Client: The target is a transcription elongation factor GreA/GreB C-terminal domain-containing protein from Prolixibacteraceae.

Target sequence: MTSMTQENEIISVLDFERIMRCIVTAEKEYADQIVNLKQLKKRVLAAQKVQVDEIPPDIITMGSVIEIKTDDDNFTFKLELVYPEFENVRENKISVFSNLGSAIFLRKSNDVITYQAWGKEHRIKVLSIHYQPEAVGDFNI

Starting nanobody, numbered sequentially along the chain: QLQLVESGGGLVQAGGSMRLSCAASRNIEDYDMGWHRQAPGKQRELVAKISGGETYYADSVKGRFTISRDNTKNTVYLQMNSLKVEDTAVYYCAASFARIPLLYWGQGTQVTVSS

Predicted starting complex, target first:
């Protein structure tokens, strides 16, 4: 049994279509101001596209509510991964185009993820997925 | 999503002054705002940060650089005085919110200090 490939991430067709529309819009309106956009686009284009009912329940998808733990200060917090127009940092709704959002999108529960913030490398662990829309058939408008 | 656009960079003689501006696309009152720089061949480093009314400066720029913000204009400034050749770098505006380890970047503006 191969390790699941494991350069290929899995994305639903629904999330693929929606995020690609957002990426195209961002490329037109913001040029290259979103520095992680090119890498996110590459990952999304390379990912295996599956139907929403084929998404494993441990994958972080759009609309997922997850709990993460930061290594540096050992805090945990809960966030919802959203499209950029729904970003609200006061409500812990984090844009998929942010450095944190792009780093966690399509990752799995229990992953340890590194990302750059304030000129330093940070490590976070995905503790759990509290809500994944695909797991309960909730395909938000 | 928050967008940041830097301006004000360019060429300046050592000993001179320059003011950088960072225009934000949204209200920045609740954000920590800051400036980073990246000199050729070096890692990007934090230069100055403003959080509420409190400021922080890297040791290499203390006393010479001042960060400030105007929340009514959604703009952050970096006043750079007594510039040295080693201040030559691309300067990036950055923003984050509270304890959430987010960081938004601008595209950067080049500052070149000639002797």
């Amino acid at each position: 049994m191969t390790s699941m490939t494991q350069e290929n991430e899995i994305i639903s067709v629904l999330d693929f279509e929606r995020i690609m529309r957002c990426i195209v819009t961002a490329e037109k309106e913001y040029a290259d101001q979103i520095v992680n956009l090119k890498q996110l686009k590459k990952r999304v284009l390379a990912a295996q596209k599956v139907q929403v009912d084929e998404i494993p329940p441990d994958i972080i998808t759009m609309g997922s509510v997850i709990e993460i733990k930061t290594d540096d200060d050992n805090f945990t917090f809960k966030l919802e991964l959203v499209y950029p127009e729904f970003e609200n940092v006061r409500e812990n709704k984090i844009s998929v185009f942010s450095n944190l959002g792009s780093a966690i999108f399509l990752r799995k529960s229990n992953d340890v993820i590194t990302y750059q913030a304030w000129g330093k490398e940070h490590r976070i662990k995905v503790l759990s997925i509290h809500y994944q829309p695909e797991a309960v058939g909730d395909f938000n408008i | 999503q928050l967008q940041l656009v830097e301006s004000g960079g360019g060429l300046v003689q050592a000993g001179g002054s320059m003011r950088l501006s960072c225009a934000a696309s949204r209200n920045i009152e609740d954000y920590d705002m800051g400036w980073h720089r990246q000199a050729p061949g070096k890692q990007r480093e934090l230069v100055a940060k403003i959080s509420g009314g409190e400021t922080y400066y890297a040791d290499s720029v203390k006393g010479r650089f001042t960060i400030s913000r105007d929340n009514t204009k959604n703009t952050v400034y970096l006043q750079m005085n007594s510039l040295k050749v080693e201040d030559t770098a691309v300067y990036y505006c950055a923003a984050s919110f509270a304890r959430i380890p987010l960081l938004y970047w601008g595209q950067g503006t080049q500052v070149t200090v000639s002797s």

Consultant: All structures and outcomes here are computed predictions, not measurements.

Client: Does the D32W+R99F+L103T design hold on to the target more tightly?

Consultant: Seemingly not; its predicted grip loosens. Binder position 32 lies in the CDR1 loop, and 99 and 103 in CDR3. Neither this design nor the starting one is placed reliably on the target, so contacts cannot explain the decline.

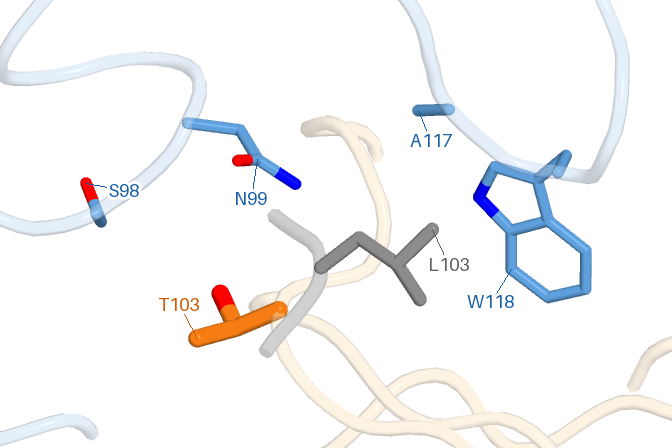
L103T near target Asn99, Ala117 and Trp118, with the old side chain gray, the new one orange and target residues blue. Only one of the repeated predictions is pictured each time, with dashes for its possible hydrogen bonds; the text follows the consensus of the predictions, so the two can differ.

Client: Is binding enhanced by Y104P?

Consultant: No, predicted binding is diminished. Proline removes an aromatic ring from CDR3 and restricts its backbone, but with placement still uncertain, the cause is unclear. We keep the starting sequence.

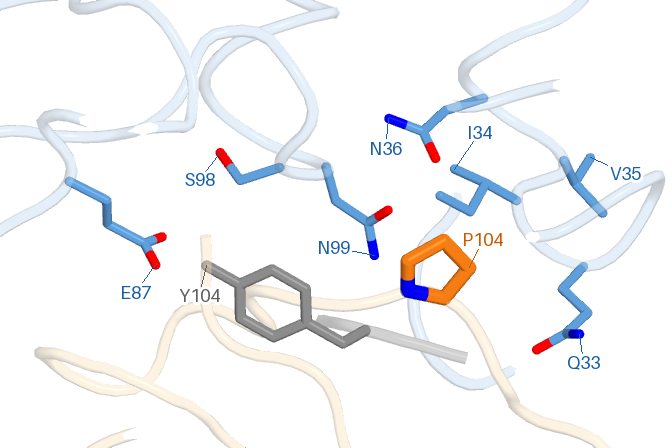
Y104P near target Gln33, Val35, Glu87 and Asn99.

Client: What happens to binding if we go with L103M?

Consultant: It is predicted to improve, and this becomes the working design. The nanobody now settles into a credible position, with Met103 against target Asn99, Ala117 and Trp118 and its backbone hydrogen-bonded to that asparagine. Methionine's flexible, unbranched chain may fit this surface better than branched leucine.

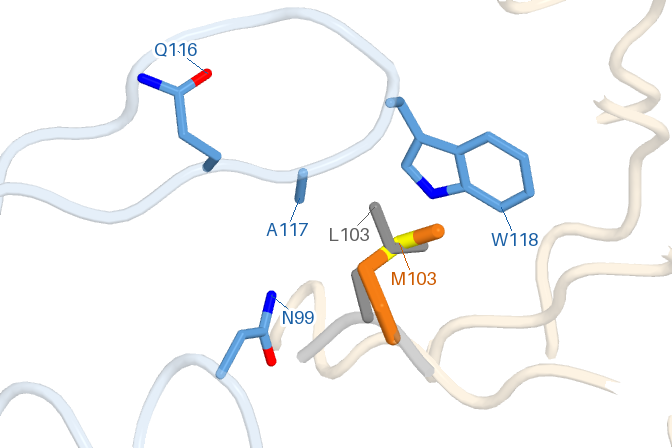
L103M beside target Asn99, Ala117 and Trp118.

Client: Is binding preserved with F97L+R99I+Y104N?

Consultant: No, predicted binding is sharply reduced. In the working design's CDR3, Phe97 rests against target Val89 and Arg90, Arg99 grazes target Phe75, and Tyr104 hydrogen-bonds to target Glu87. The edited nanobody has no dependable placement, and this design alone cannot divide the blame.

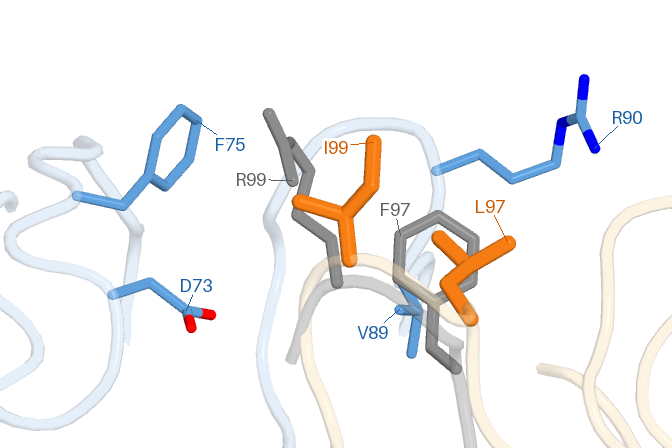
R99I and F97L with target Phe75, Val89 and Arg90.

Client: Does Y104E give a tighter hold?

Consultant: Seemingly not; the modelled grip loosens greatly. Binder Tyr104 both leans on and hydrogen-bonds to target Glu87, whereas glutamate leaves the binding position unresolved. It lacks the ring and the hydroxyl donor, and its negative charge probably repels that target residue.

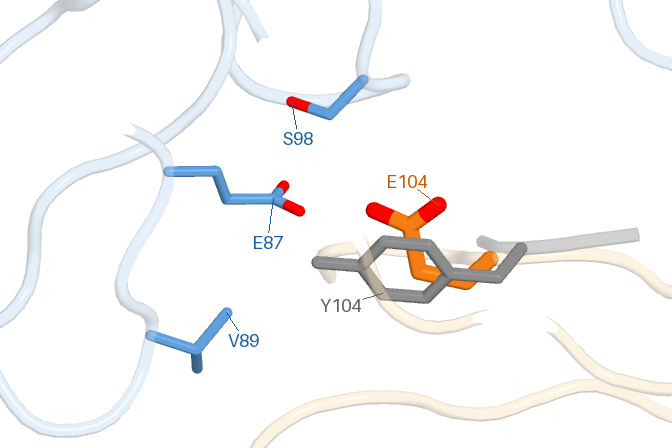
Y104E near target Glu87, Val89 and Ser98.

Client: Is binding enhanced by S96E?

Consultant: No, it is diminished in the prediction. At this CDR3 position, serine and glutamate both touch and hydrogen-bond to target Trp118, so the contacts don't explain the loss. The working design still carries only L103M.

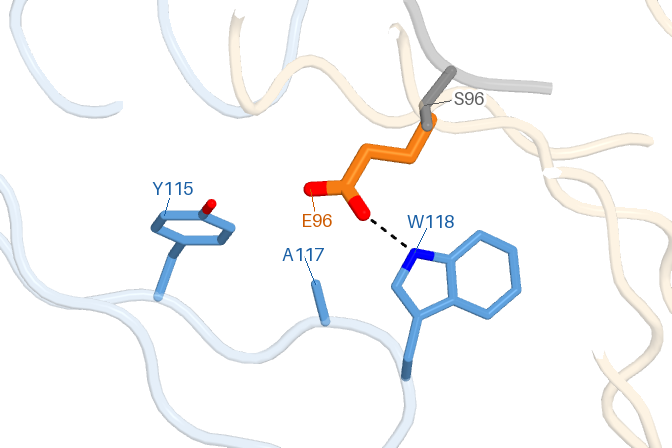
S96E near target Tyr115, Ala117 and Trp118.

Client: What happens if we go with L102Y?

Consultant: Predicted binding gets much weaker. Leu102 in CDR3 nestles against target Ile94, Ser98 and Leu100, and with tyrosine no convincing arrangement emerges. The larger, polar-tipped ring may be too bulky for this mostly hydrophobic patch.

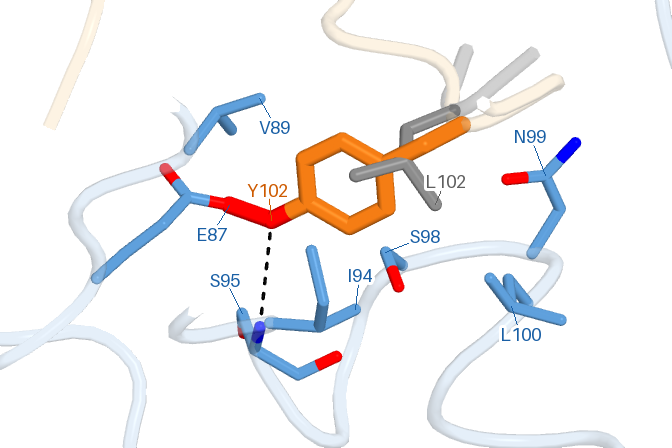
L102Y among target Val89, Ile94, Ser98 and Leu100.

Client: Is binding preserved with Y104N alone?

Consultant: No, it is predicted to fall, and the placement becomes uncertain. Asparagine is neutral, so charge repulsion cannot explain every loss here. It is probably too short to reproduce tyrosine's packing and hydrogen bond with target Glu87.

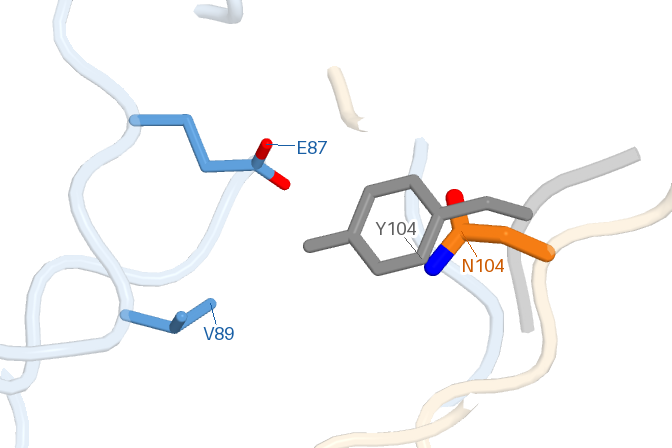
Y104N near target Glu87 and Val89.

Client: Does the S96E+I100L+L102V design hold on more tightly?

Consultant: Seemingly yes, by prediction, and all three edits join the working design. Binder Glu96 keeps serine's contacts with target Trp118. Binder Leu100 retains isoleucine's contact with target Phe77 and also reaches target Asn92 and Ile94. The smaller Val102 loses target Ser98 but still touches target Ile94 and Leu100.

Nearby, binder Pro101 gains contact with target Leu100, while binder Arg99 comes near the like-charged target Arg90. Since S96E alone is unfavorable, the hydrophobic edits may supply the gain, but neither is isolated.

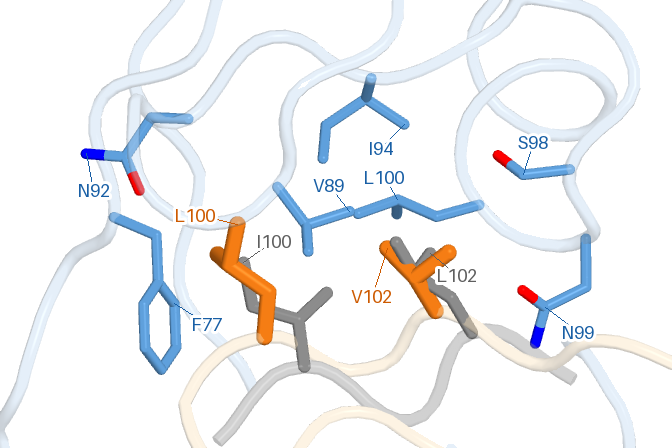
L102V and I100L with target Phe77, Asn92, Ile94 and Leu100.

Client: Is binding enhanced by P101H?

Consultant: Yes, predicted binding is greatly enhanced, and the edit is carried forward. Proline at this CDR3 position lies against target Leu100 and Tyr115. Histidine keeps the tyrosine contact, meets target His122, and hydrogen-bonds to target Asp72 through its side chain and target Asn99 through its backbone. Unlike proline, it can donate hydrogen bonds, which plausibly helps.

Elsewhere, binder Gln1 now touches target Glu87, the backbone of binder Asn27 bonds to target Arg90, and binder Arg44 bonds to the backbone of target Asp32. The close approach of the two arginines disappears, as do the contacts of binder Leu100 and Val102 with target Ile94, so the benefit may extend beyond one residue.

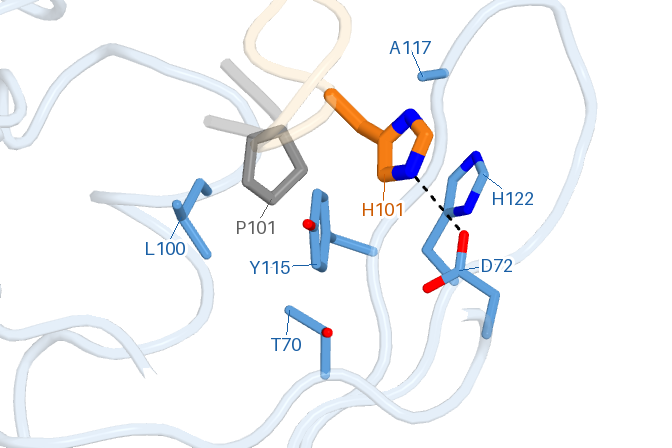
P101H with target Asp72, Leu100, Tyr115 and His122.

Client: What happens to binding with D32L?

Consultant: It is expected to weaken. The binder's Asp32, in CDR1, only brushes target Trp118, while leucine sits more fully against it. Added hydrophobic contact is no guarantee of a gain, and the contacts leave this loss unexplained.

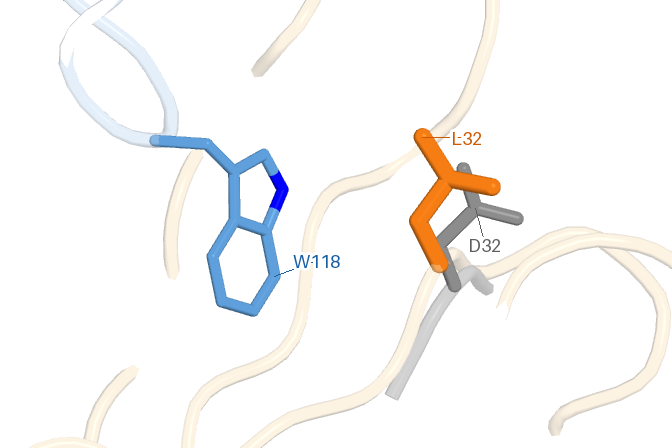
D32L beside target Trp118.

Client: Is binding preserved with E96G+A98G+M103L?

Consultant: No, computed binding drops steeply. Binder Gly96 loses glutamate's contacts with target Trp118, and position 98 has no lasting contact either way. Binder Leu103 keeps a backbone bond to target Asn99, but packs against target Ile94, Ser98 and Leu100 instead of methionine's partners.

The nanobody shifts, trading the contacts of its Gln1, Asn27 and Arg44 for new ones through its Gln3 and Tyr31. Losing these holds on the tryptophan and loosening CDR3 with glycines could both contribute.

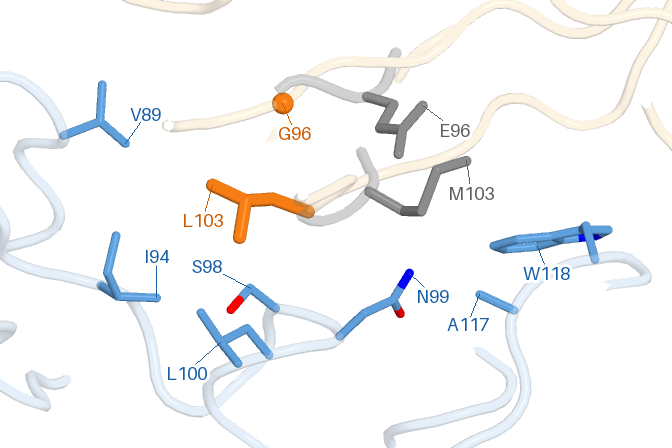
M103L and E96G with target Ile94, Asn99, Leu100 and Trp118.

Client: Does S51T tighten the hold?

Consultant: Seemingly not; the predicted grip stays similar. Neither serine nor threonine at this CDR2 position engages the target consistently. Binder Arg99 gains a hydrogen bond to target Asn92 without evident benefit, and the working design keeps Ser51.

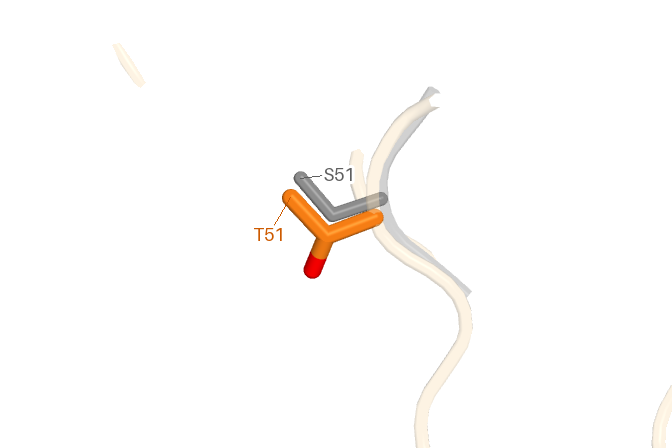
S51T, with no target residue close enough to be drawn.

Client: Is binding enhanced by F97Y+H101N+V102L?

Consultant: No, modelled binding is diminished. Binder Tyr97 keeps target Val89 but loses target Arg90. Binder Asn101 retains histidine's packing and backbone bond, but its side chain bonds to target His122 instead of Asp72. Binder Leu102 adds target Ile94 to valine's contacts.

The binder's first two residues gain hydrogen bonds, while its Asn27 and Arg44 lose theirs. Losing the links to target Asp72 and Arg90 may matter, though no single edit can be blamed.

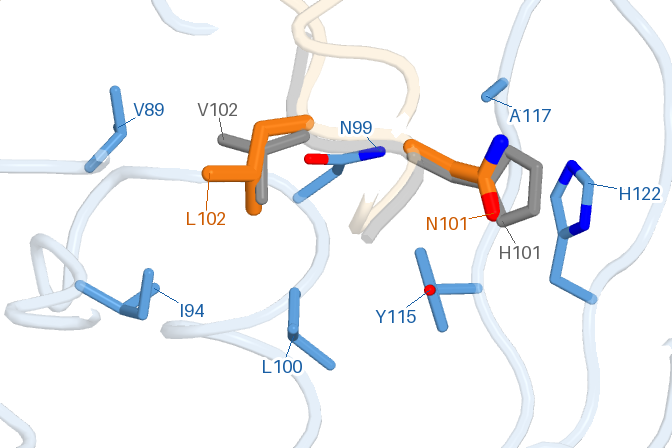
H101N and V102L with target Ile94, Asn99, Tyr115 and His122.

Client: What happens if we go with K49M?

Consultant: Predicted binding gets weaker. Lysine and methionine at this CDR2 position both lie against target Trp118, but binder Arg44 loses its bond to the backbone of target Asp32. Lysine's positive charge may also suit the aromatic ring, although the contacts don't establish that.

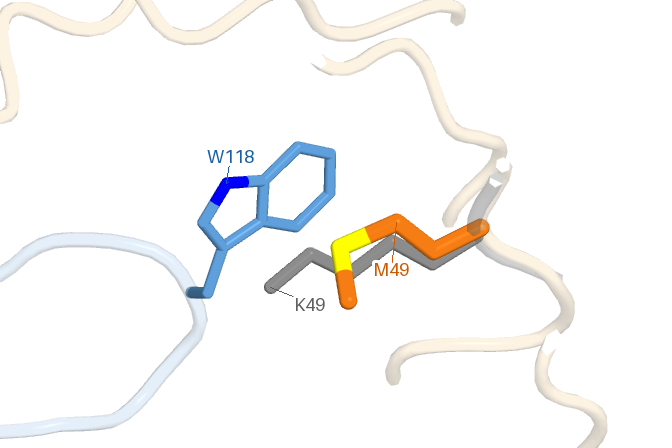
K49M beside target Trp118.

Client: Which design is best overall?

Consultant: The one carrying S96E+I100L+P101H+L102V+L103M. It has a confidently modelled interface and is predicted to bind far better than the start.

Its sequence: QLQLVESGGGLVQAGGSMRLSCAASRNIEDYDMGWHRQAPGKQRELVAKISGGETYYADSVKGRFTISRDNTKNTVYLQMNSLKVEDTAVYYCAAEFARLHVMYWGQGTQVTVSS

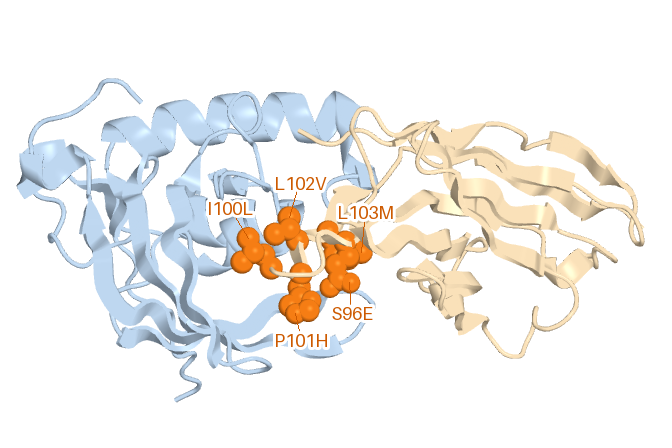
The final complex, with the target pale blue, the binder pale orange and side chains that differ from the start as orange spheres.

Client: What does this target want from a binder?

Consultant: The predictions favor a CDR3 that combines hydrophobic packing with well-placed hydrogen-bond donors: histidine at 101 for target Asp72, and tyrosine at 104 for target Glu87. They favor flexible methionine at 103 against target Trp118, which binder His36, Leu46, Lys49, Ala94 and Glu96 also surround.

With support mainly from combined edits, they favor phenylalanine at 97 against target Val89 and Arg90, leucine at 100 against target Phe77 and Leu79, and a compact aliphatic residue at 102. In CDR1, Arg26 and Asp30 form salt bridges with target Glu87 and Arg90 respectively, though no edit tests them.

The predictions argue against tyrosine at binder position 102, glutamate or asparagine at 104, leucine at 32, methionine at 49, and glycines at 96 and 98 combined with leucine at 103.